Researcher: The target is a bacterial type II toxin-antitoxin system mRNA interferase toxin of the RelE/StbE family.

Target sequence: MARYTLDIKPSARKELERLSDKLLANLVSRIDGLVVSPRPSACKKLRGYKDLWRIRFGDHRIVYIIDDDHKTVSVTRIAHRRDVYEQ

Starting nanobody: DVQLVESGGGLVQPGGSLRLSCAASGFTLRDALNGWFRQAPGKEREFIGAIRKGSDTTRYEVSEKGRFTISRDNSKNTLYLQMNSLRPEDTAVYYCAATYVGGSRRYASYWGQGTLVTVSS

Modeller: All structures and outcomes here are computed predictions, so real binding may differ.

Researcher: Numbering each chain sequentially, binder Y107 in CDR3 packs against target L6, I8 and V28 and hydrogen-bonds to D32. Is Y107->F a neutral replacement for binding?

Modeller: No, it's predicted to be detrimental. The mutant has no reliable placement on the target. Phenylalanine keeps the ring but lacks the hydroxyl, so losing the bond to target D32 is the likely cost.

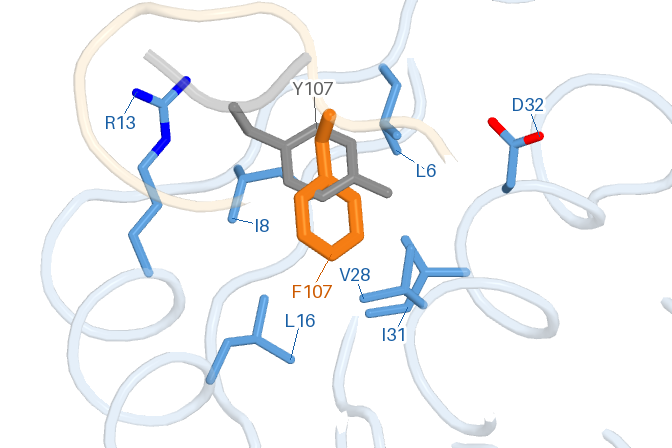
Y107->F near target L6, I8, V28 and D32, with the old side chain gray, the new one orange and target residues blue. Only one of the repeated predictions is pictured each time, with dashes for its possible hydrogen bonds; the discussion ignores those that don't recur across predictions.

Researcher: Binder T99 in CDR3 rests against target V28. What would you anticipate from T99->V?

Modeller: Essentially no change in predicted binding, so the parent sequence stays. The new contacts are uncertain, but valine is about threonine's size and may fill the same space.

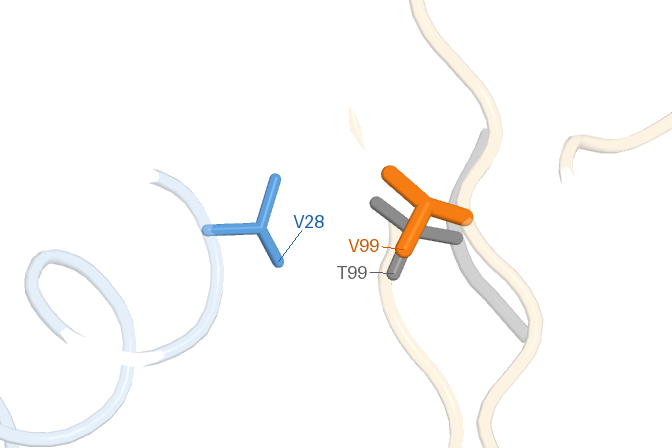
T99->V beside target V28.

Researcher: Would you keep or drop T99->D, at that same contact with target V28?

Modeller: Drop it; predicted binding suffers. No dependable arrangement emerges, though a charged carboxylate probably sits poorly against that nonpolar side chain.

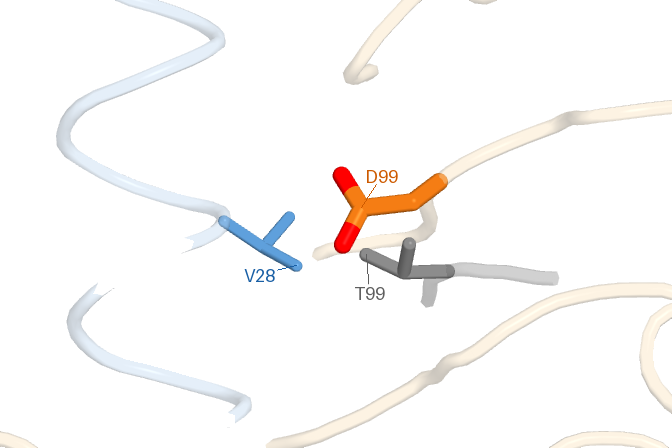
T99->D beside target V28.

Researcher: Binder I51 in CDR2 only grazes target D21. Does I51->T weaken the interaction?

Modeller: No, the modelled interaction is essentially unaffected, and I51 stays. Threonine also just brushes target D21, suggesting this position contributes little to the interface.

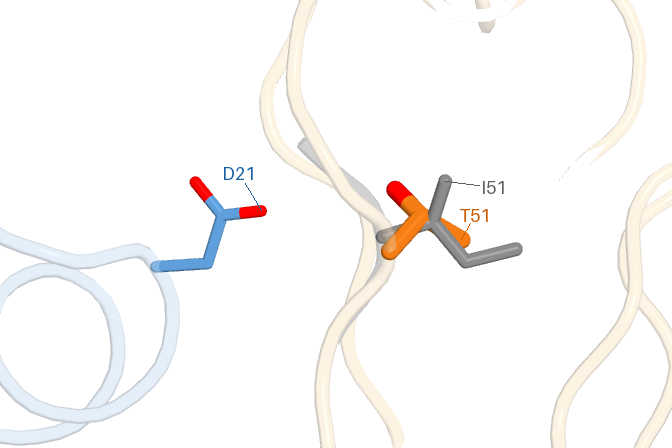
I51->T near target D21.

Researcher: Binder L33 in CDR1 lies against target D21, L24 and A25. With L33->H, should we expect the binder to improve?

Modeller: No, expect no meaningful change, so leucine stays. Histidine retains only target L24, while binder R52 gains a hydrogen bond to the backbone of target E17. That gain may offset the lost packing.

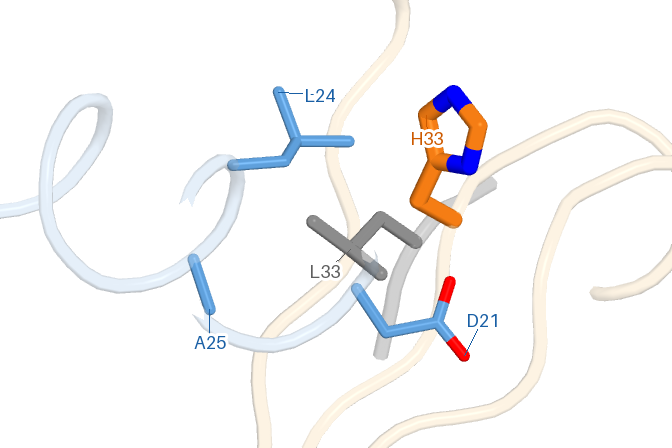
L33->H beside target D21, L24 and A25.

Researcher: Is L33->T neutral, replacing the same leucine against target D21, L24 and A25?

Modeller: No, it's predicted to be harmful. The binder's placement becomes uncertain. Threonine is shorter than leucine or histidine and branches close to the backbone, so it may not reach target L24.

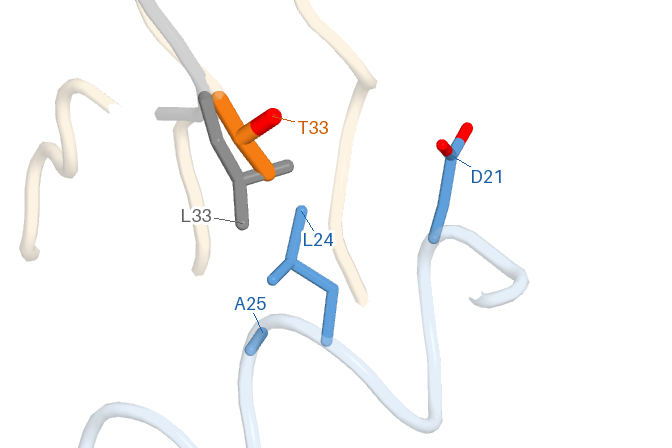
L33->T beside target D21, L24 and A25.

Researcher: Binder R106 in CDR3 makes only glancing contact with target R13. What outcome would you anticipate for R106->G?

Modeller: A predicted improvement, and this mutant becomes the parent sequence. Glycine hardly meets target R13 either, so contacts don't explain the gain. Removing a positive charge near another, or letting the loop bend more freely, might help.

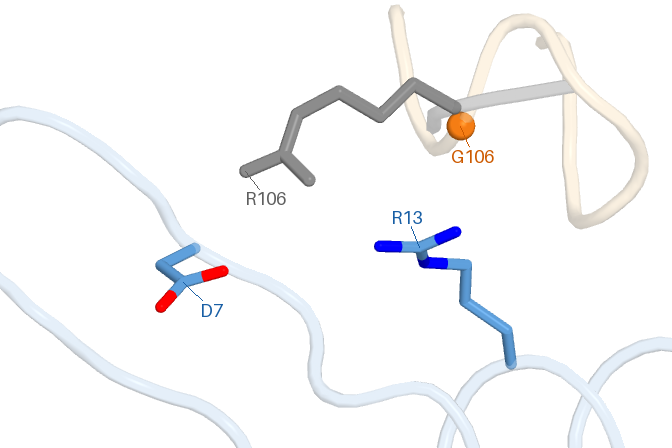
R106->G near target D7 and R13.

Researcher: Binder R52 in CDR2 packs and forms a salt bridge with target D21, and hydrogen-bonds to the L19 backbone. Binder S109 in CDR3 hydrogen-bonds to target D32. Would you keep or drop R52->K with S109->Y?

Modeller: Drop it; predicted binding suffers badly. There is no trustworthy bound arrangement. Lysine may not reproduce arginine's bonding, and tyrosine may crowd target D32, but their effects can't be separated.

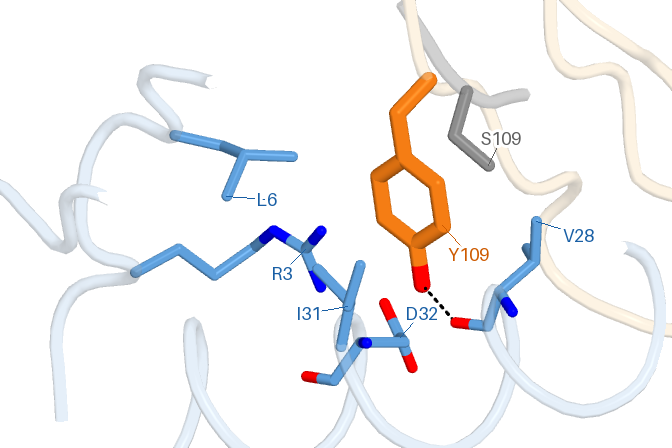
S109->Y near target L6, V28, I31 and D32.

Researcher: In CDR3, binder V101 touches target L16, E17 and L24. Binder Y107 now meets target L16 as well as L6, I8, V28 and D32. Does V101->I with Y107->F weaken the interaction?

Modeller: Yes, it greatly weakens the predicted interaction. The contacts can't be assigned reliably. The missing hydroxyl is a plausible cause, given its earlier cost, while isoleucine's share is unknown.

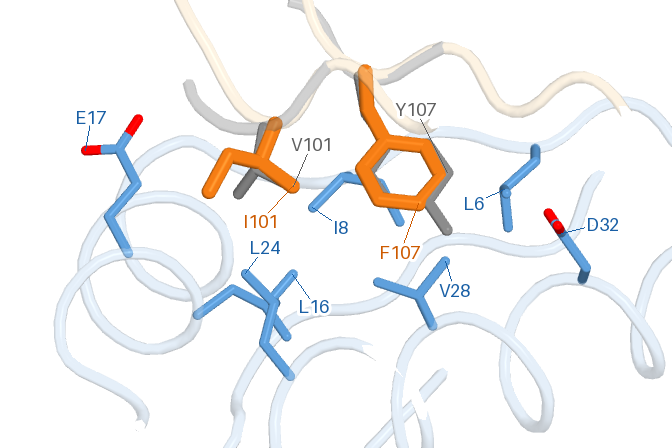
V101->I and Y107->F among target L6, I8, L16, E17, L24, V28 and D32.

Researcher: Binder K53 in CDR2 has no consistent target contact, while V101 sits against target L16, E17 and L24. Should we expect K53->Y with V101->M to improve the binder?

Modeller: No, expect a decline. Tyrosine packs against and hydrogen-bonds to target E17, while methionine keeps target L16 and L24 but trades E17 for V28. Binder R52 gains a bond to the target E17 backbone. However, binder G103 loses its backbone bond to target E17, and binder Y107 and W111 lose packing against target L16 and S29, respectively. The pair may unsettle its neighbours.

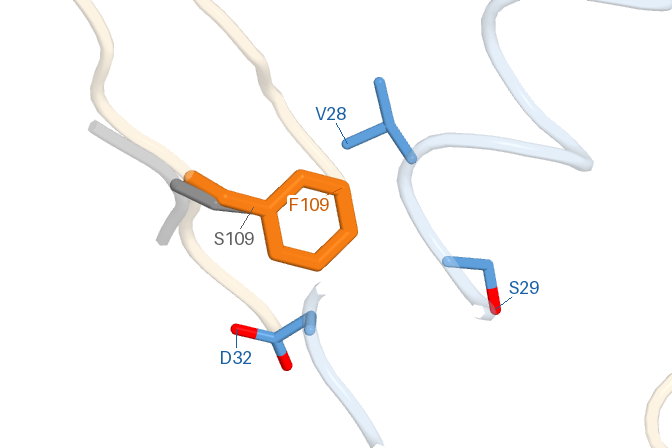
V101->M near target L16, E17, L24 and V28.

Researcher: Binder S109 hydrogen-bonds to target D32. Is S109->F neutral for binding?

Modeller: No, it's computed to be detrimental. Phenylalanine lies against target V28 and D32 without the hydrogen bond, and binder Y107 loses contact with target L16. Added packing apparently can't replace a polar partner for the carboxylate.

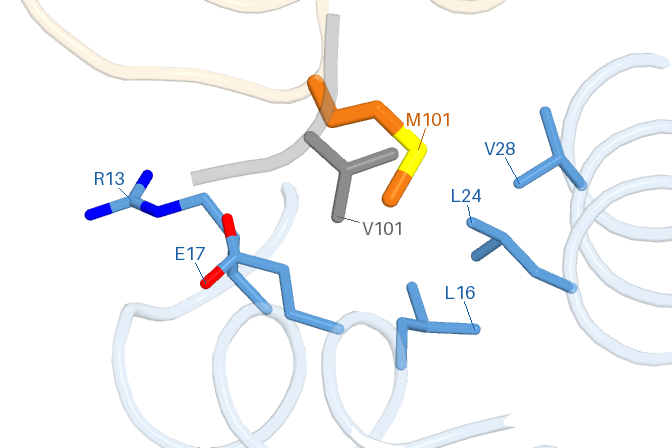
S109->F near target V28, S29 and D32.

Researcher: Binder Y107 still packs against target L6, I8, L16 and V28 and bonds to D32. What would you anticipate from Y107->F alone, now that the parent sequence carries G106?

Modeller: A steep decline in predicted binding. Again the binder finds no convincing placement. The hydroxyl seems to matter in both backgrounds, and its loss could be enough to explain the result with V101->I.

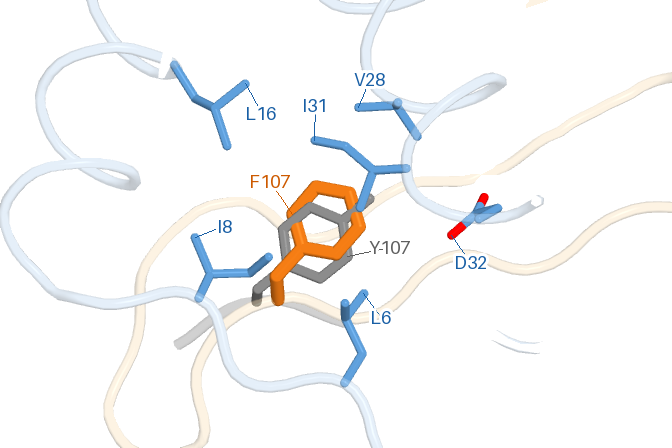
Y107->F among target L6, I8, L16, V28 and D32.

Researcher: Would you keep or drop S109->R, replacing the serine that bonds to target D32?

Modeller: Drop it; modelled binding suffers. The geometry is unresolved. Arginine could in principle pair with aspartate, but like phenylalanine it may be too large here.

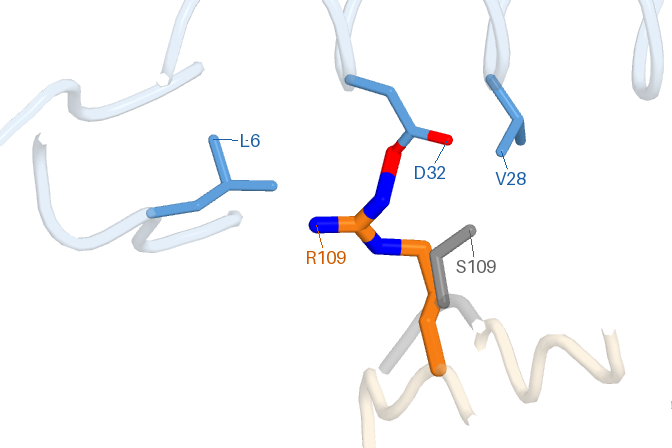
S109->R near target L6, V28 and D32.

Researcher: Binder R52 has its salt bridge to target D21 and its bond to the L19 backbone. Does R52->S weaken the interaction?

Modeller: No, the predicted interaction tightens, and S52 joins the parent sequence. Serine hydrogen-bonds to target D21. Binder E61 in the framework gains a salt bridge with target K22, while binder G103 loses its bond to target E17. A small polar residue may let the binder settle more favorably.

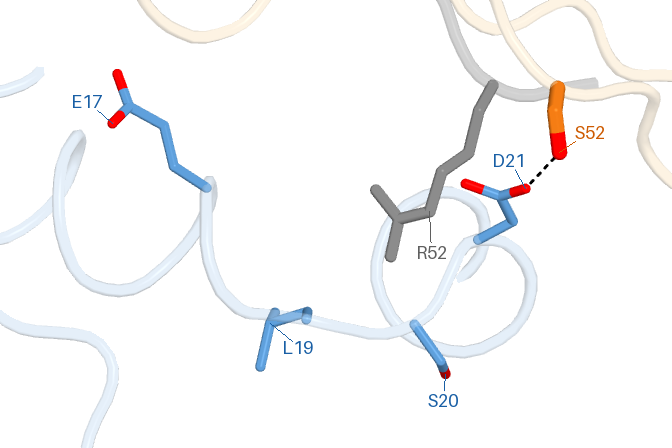
R52->S near target E17, L19, S20 and D21.

Researcher: Binder V101 contacts target L16, E17 and L24, and binder G106 skims target R13. Should we expect improvement from V101->Y with G106->R?

Modeller: No, expect a large decline. Tyrosine keeps target E17 and L24 but loses L16, and arginine finds no lasting partner. Binder R59, G103 and W111 gain contacts with target K22, E17 and D32, respectively. Poorer nonpolar packing and reversal of the helpful glycine replacement may both outweigh those gains.

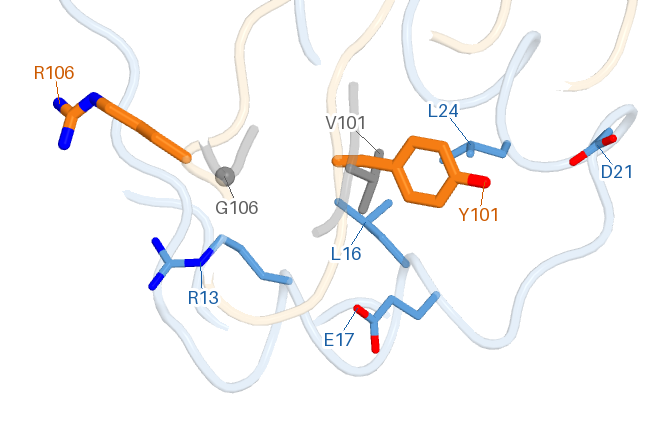
V101->Y and G106->R near target R13, L16, E17 and L24.

Researcher: Binder T57 in CDR2 has no stable target contact, and T99 touches target V28. Is T57->K with T99->I neutral?

Modeller: No, it's predicted to be beneficial, and both enter the parent sequence. Lysine makes no regular contact, whereas isoleucine reaches target L24 and A25 as well as V28. Fuller coverage of this nonpolar helix face is a likely reason, though the pair doesn't isolate it.

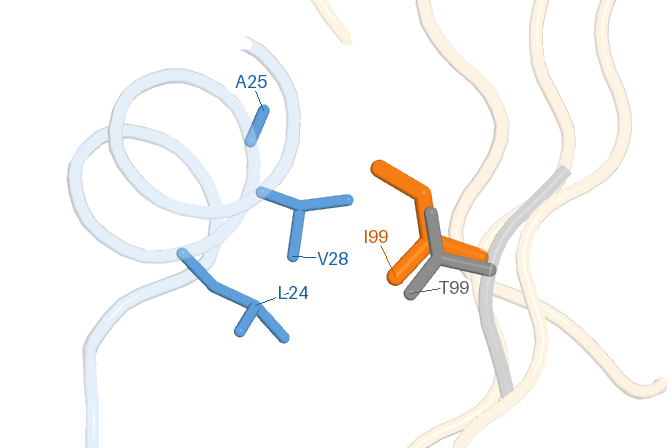
T99->I beside target L24, A25 and V28.

Researcher: With binder I99 spanning target L24, A25 and V28, what would you anticipate from I99->V?

Modeller: A sharp decline in computed binding. Valine reaches only target V28, and a new salt bridge from binder E44 to target R30 doesn't compensate. Since binder K57 is unchanged, this supports isoleucine's extra carbon as important to the previous gain.

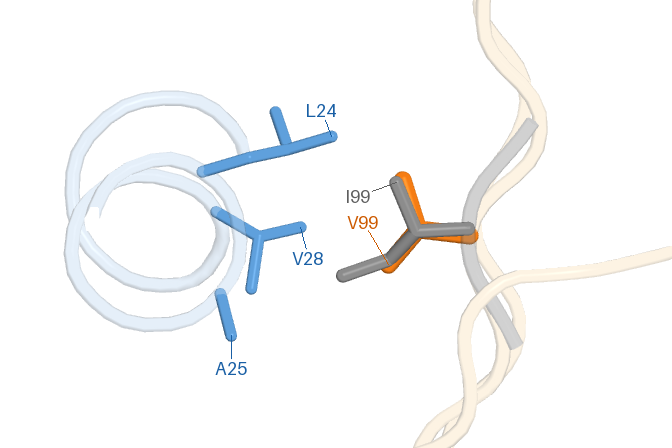
I99->V beside target L24, A25 and V28.

Researcher: Binder S52 hydrogen-bonds to target D21. Would you keep or drop S52->Y?

Modeller: Drop it; predicted binding suffers severely. No clear binding mode appears. A rigid ring probably fits poorly where serine fits and flexible arginine is tolerated.

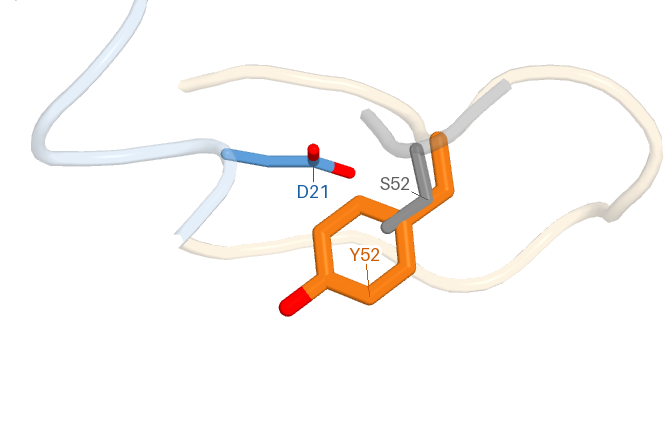
S52->Y beside target D21.

Researcher: Binder L33 now rests against target D21 and L24. Does L33->I weaken the interaction?

Modeller: Yes, the modelled interaction is much weaker. Isoleucine touches the same residues, but binder I99 loses target L24. Branching near the backbone, which threonine shares, may disturb the neighbouring packing.

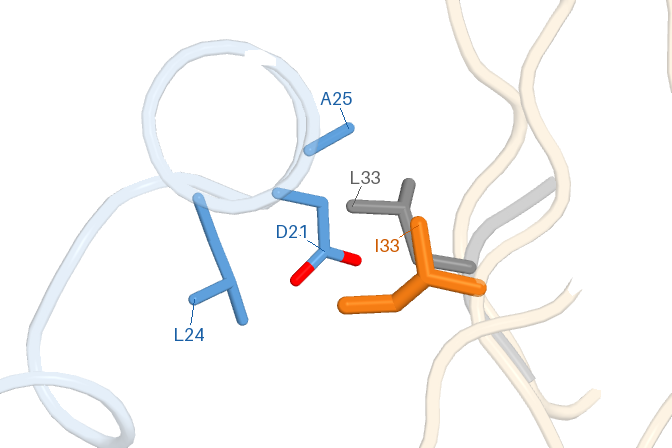
L33->I beside target D21, L24 and A25.

Researcher: Which design is best overall?

Modeller: The one carrying R52->S, T57->K, T99->I and R106->G. It is predicted to bind far better than the start, and its interface is modelled with confidence.

Final sequence: DVQLVESGGGLVQPGGSLRLSCAASGFTLRDALNGWFRQAPGKEREFIGAISKGSDKTRYEVSEKGRFTISRDNSKNTLYLQMNSLRPEDTAVYYCAAIYVGGSRGYASYWGQGTLVTVSS

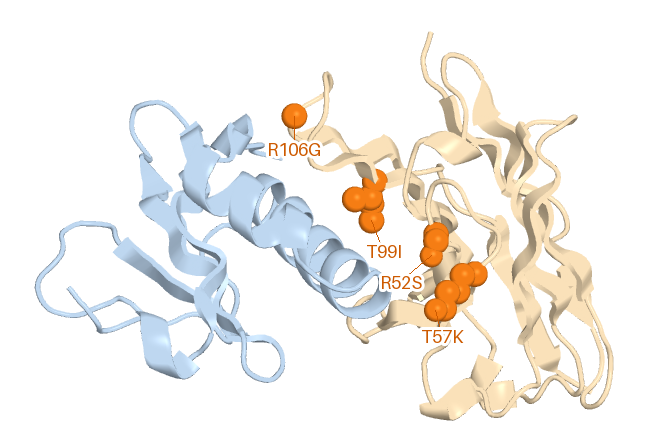
The final complex, with the target pale blue, the binder pale orange and side chains that differ from the start as orange spheres.

Researcher: What does this target want from a binder?

Modeller: The predictions favor closely fitted nonpolar side chains against its helices. Binder L33, I99 and V101 gather around target L24, while framework F37 and F47 flank target A25. Binder Y107 covers target L6, I8, L16 and V28, and joins binder S109 and W111 in hydrogen-bonding to target D32. Serine at binder position 52 suits target D21, binder E61 pairs with target K22, and glycine is preferred over arginine at binder position 106.

In the binder, the predictions argue against removing the Y107 hydroxyl, putting bulky residues at 109 or tyrosine at 52, shortening I99 or making it acidic, and using threonine or isoleucine at 33.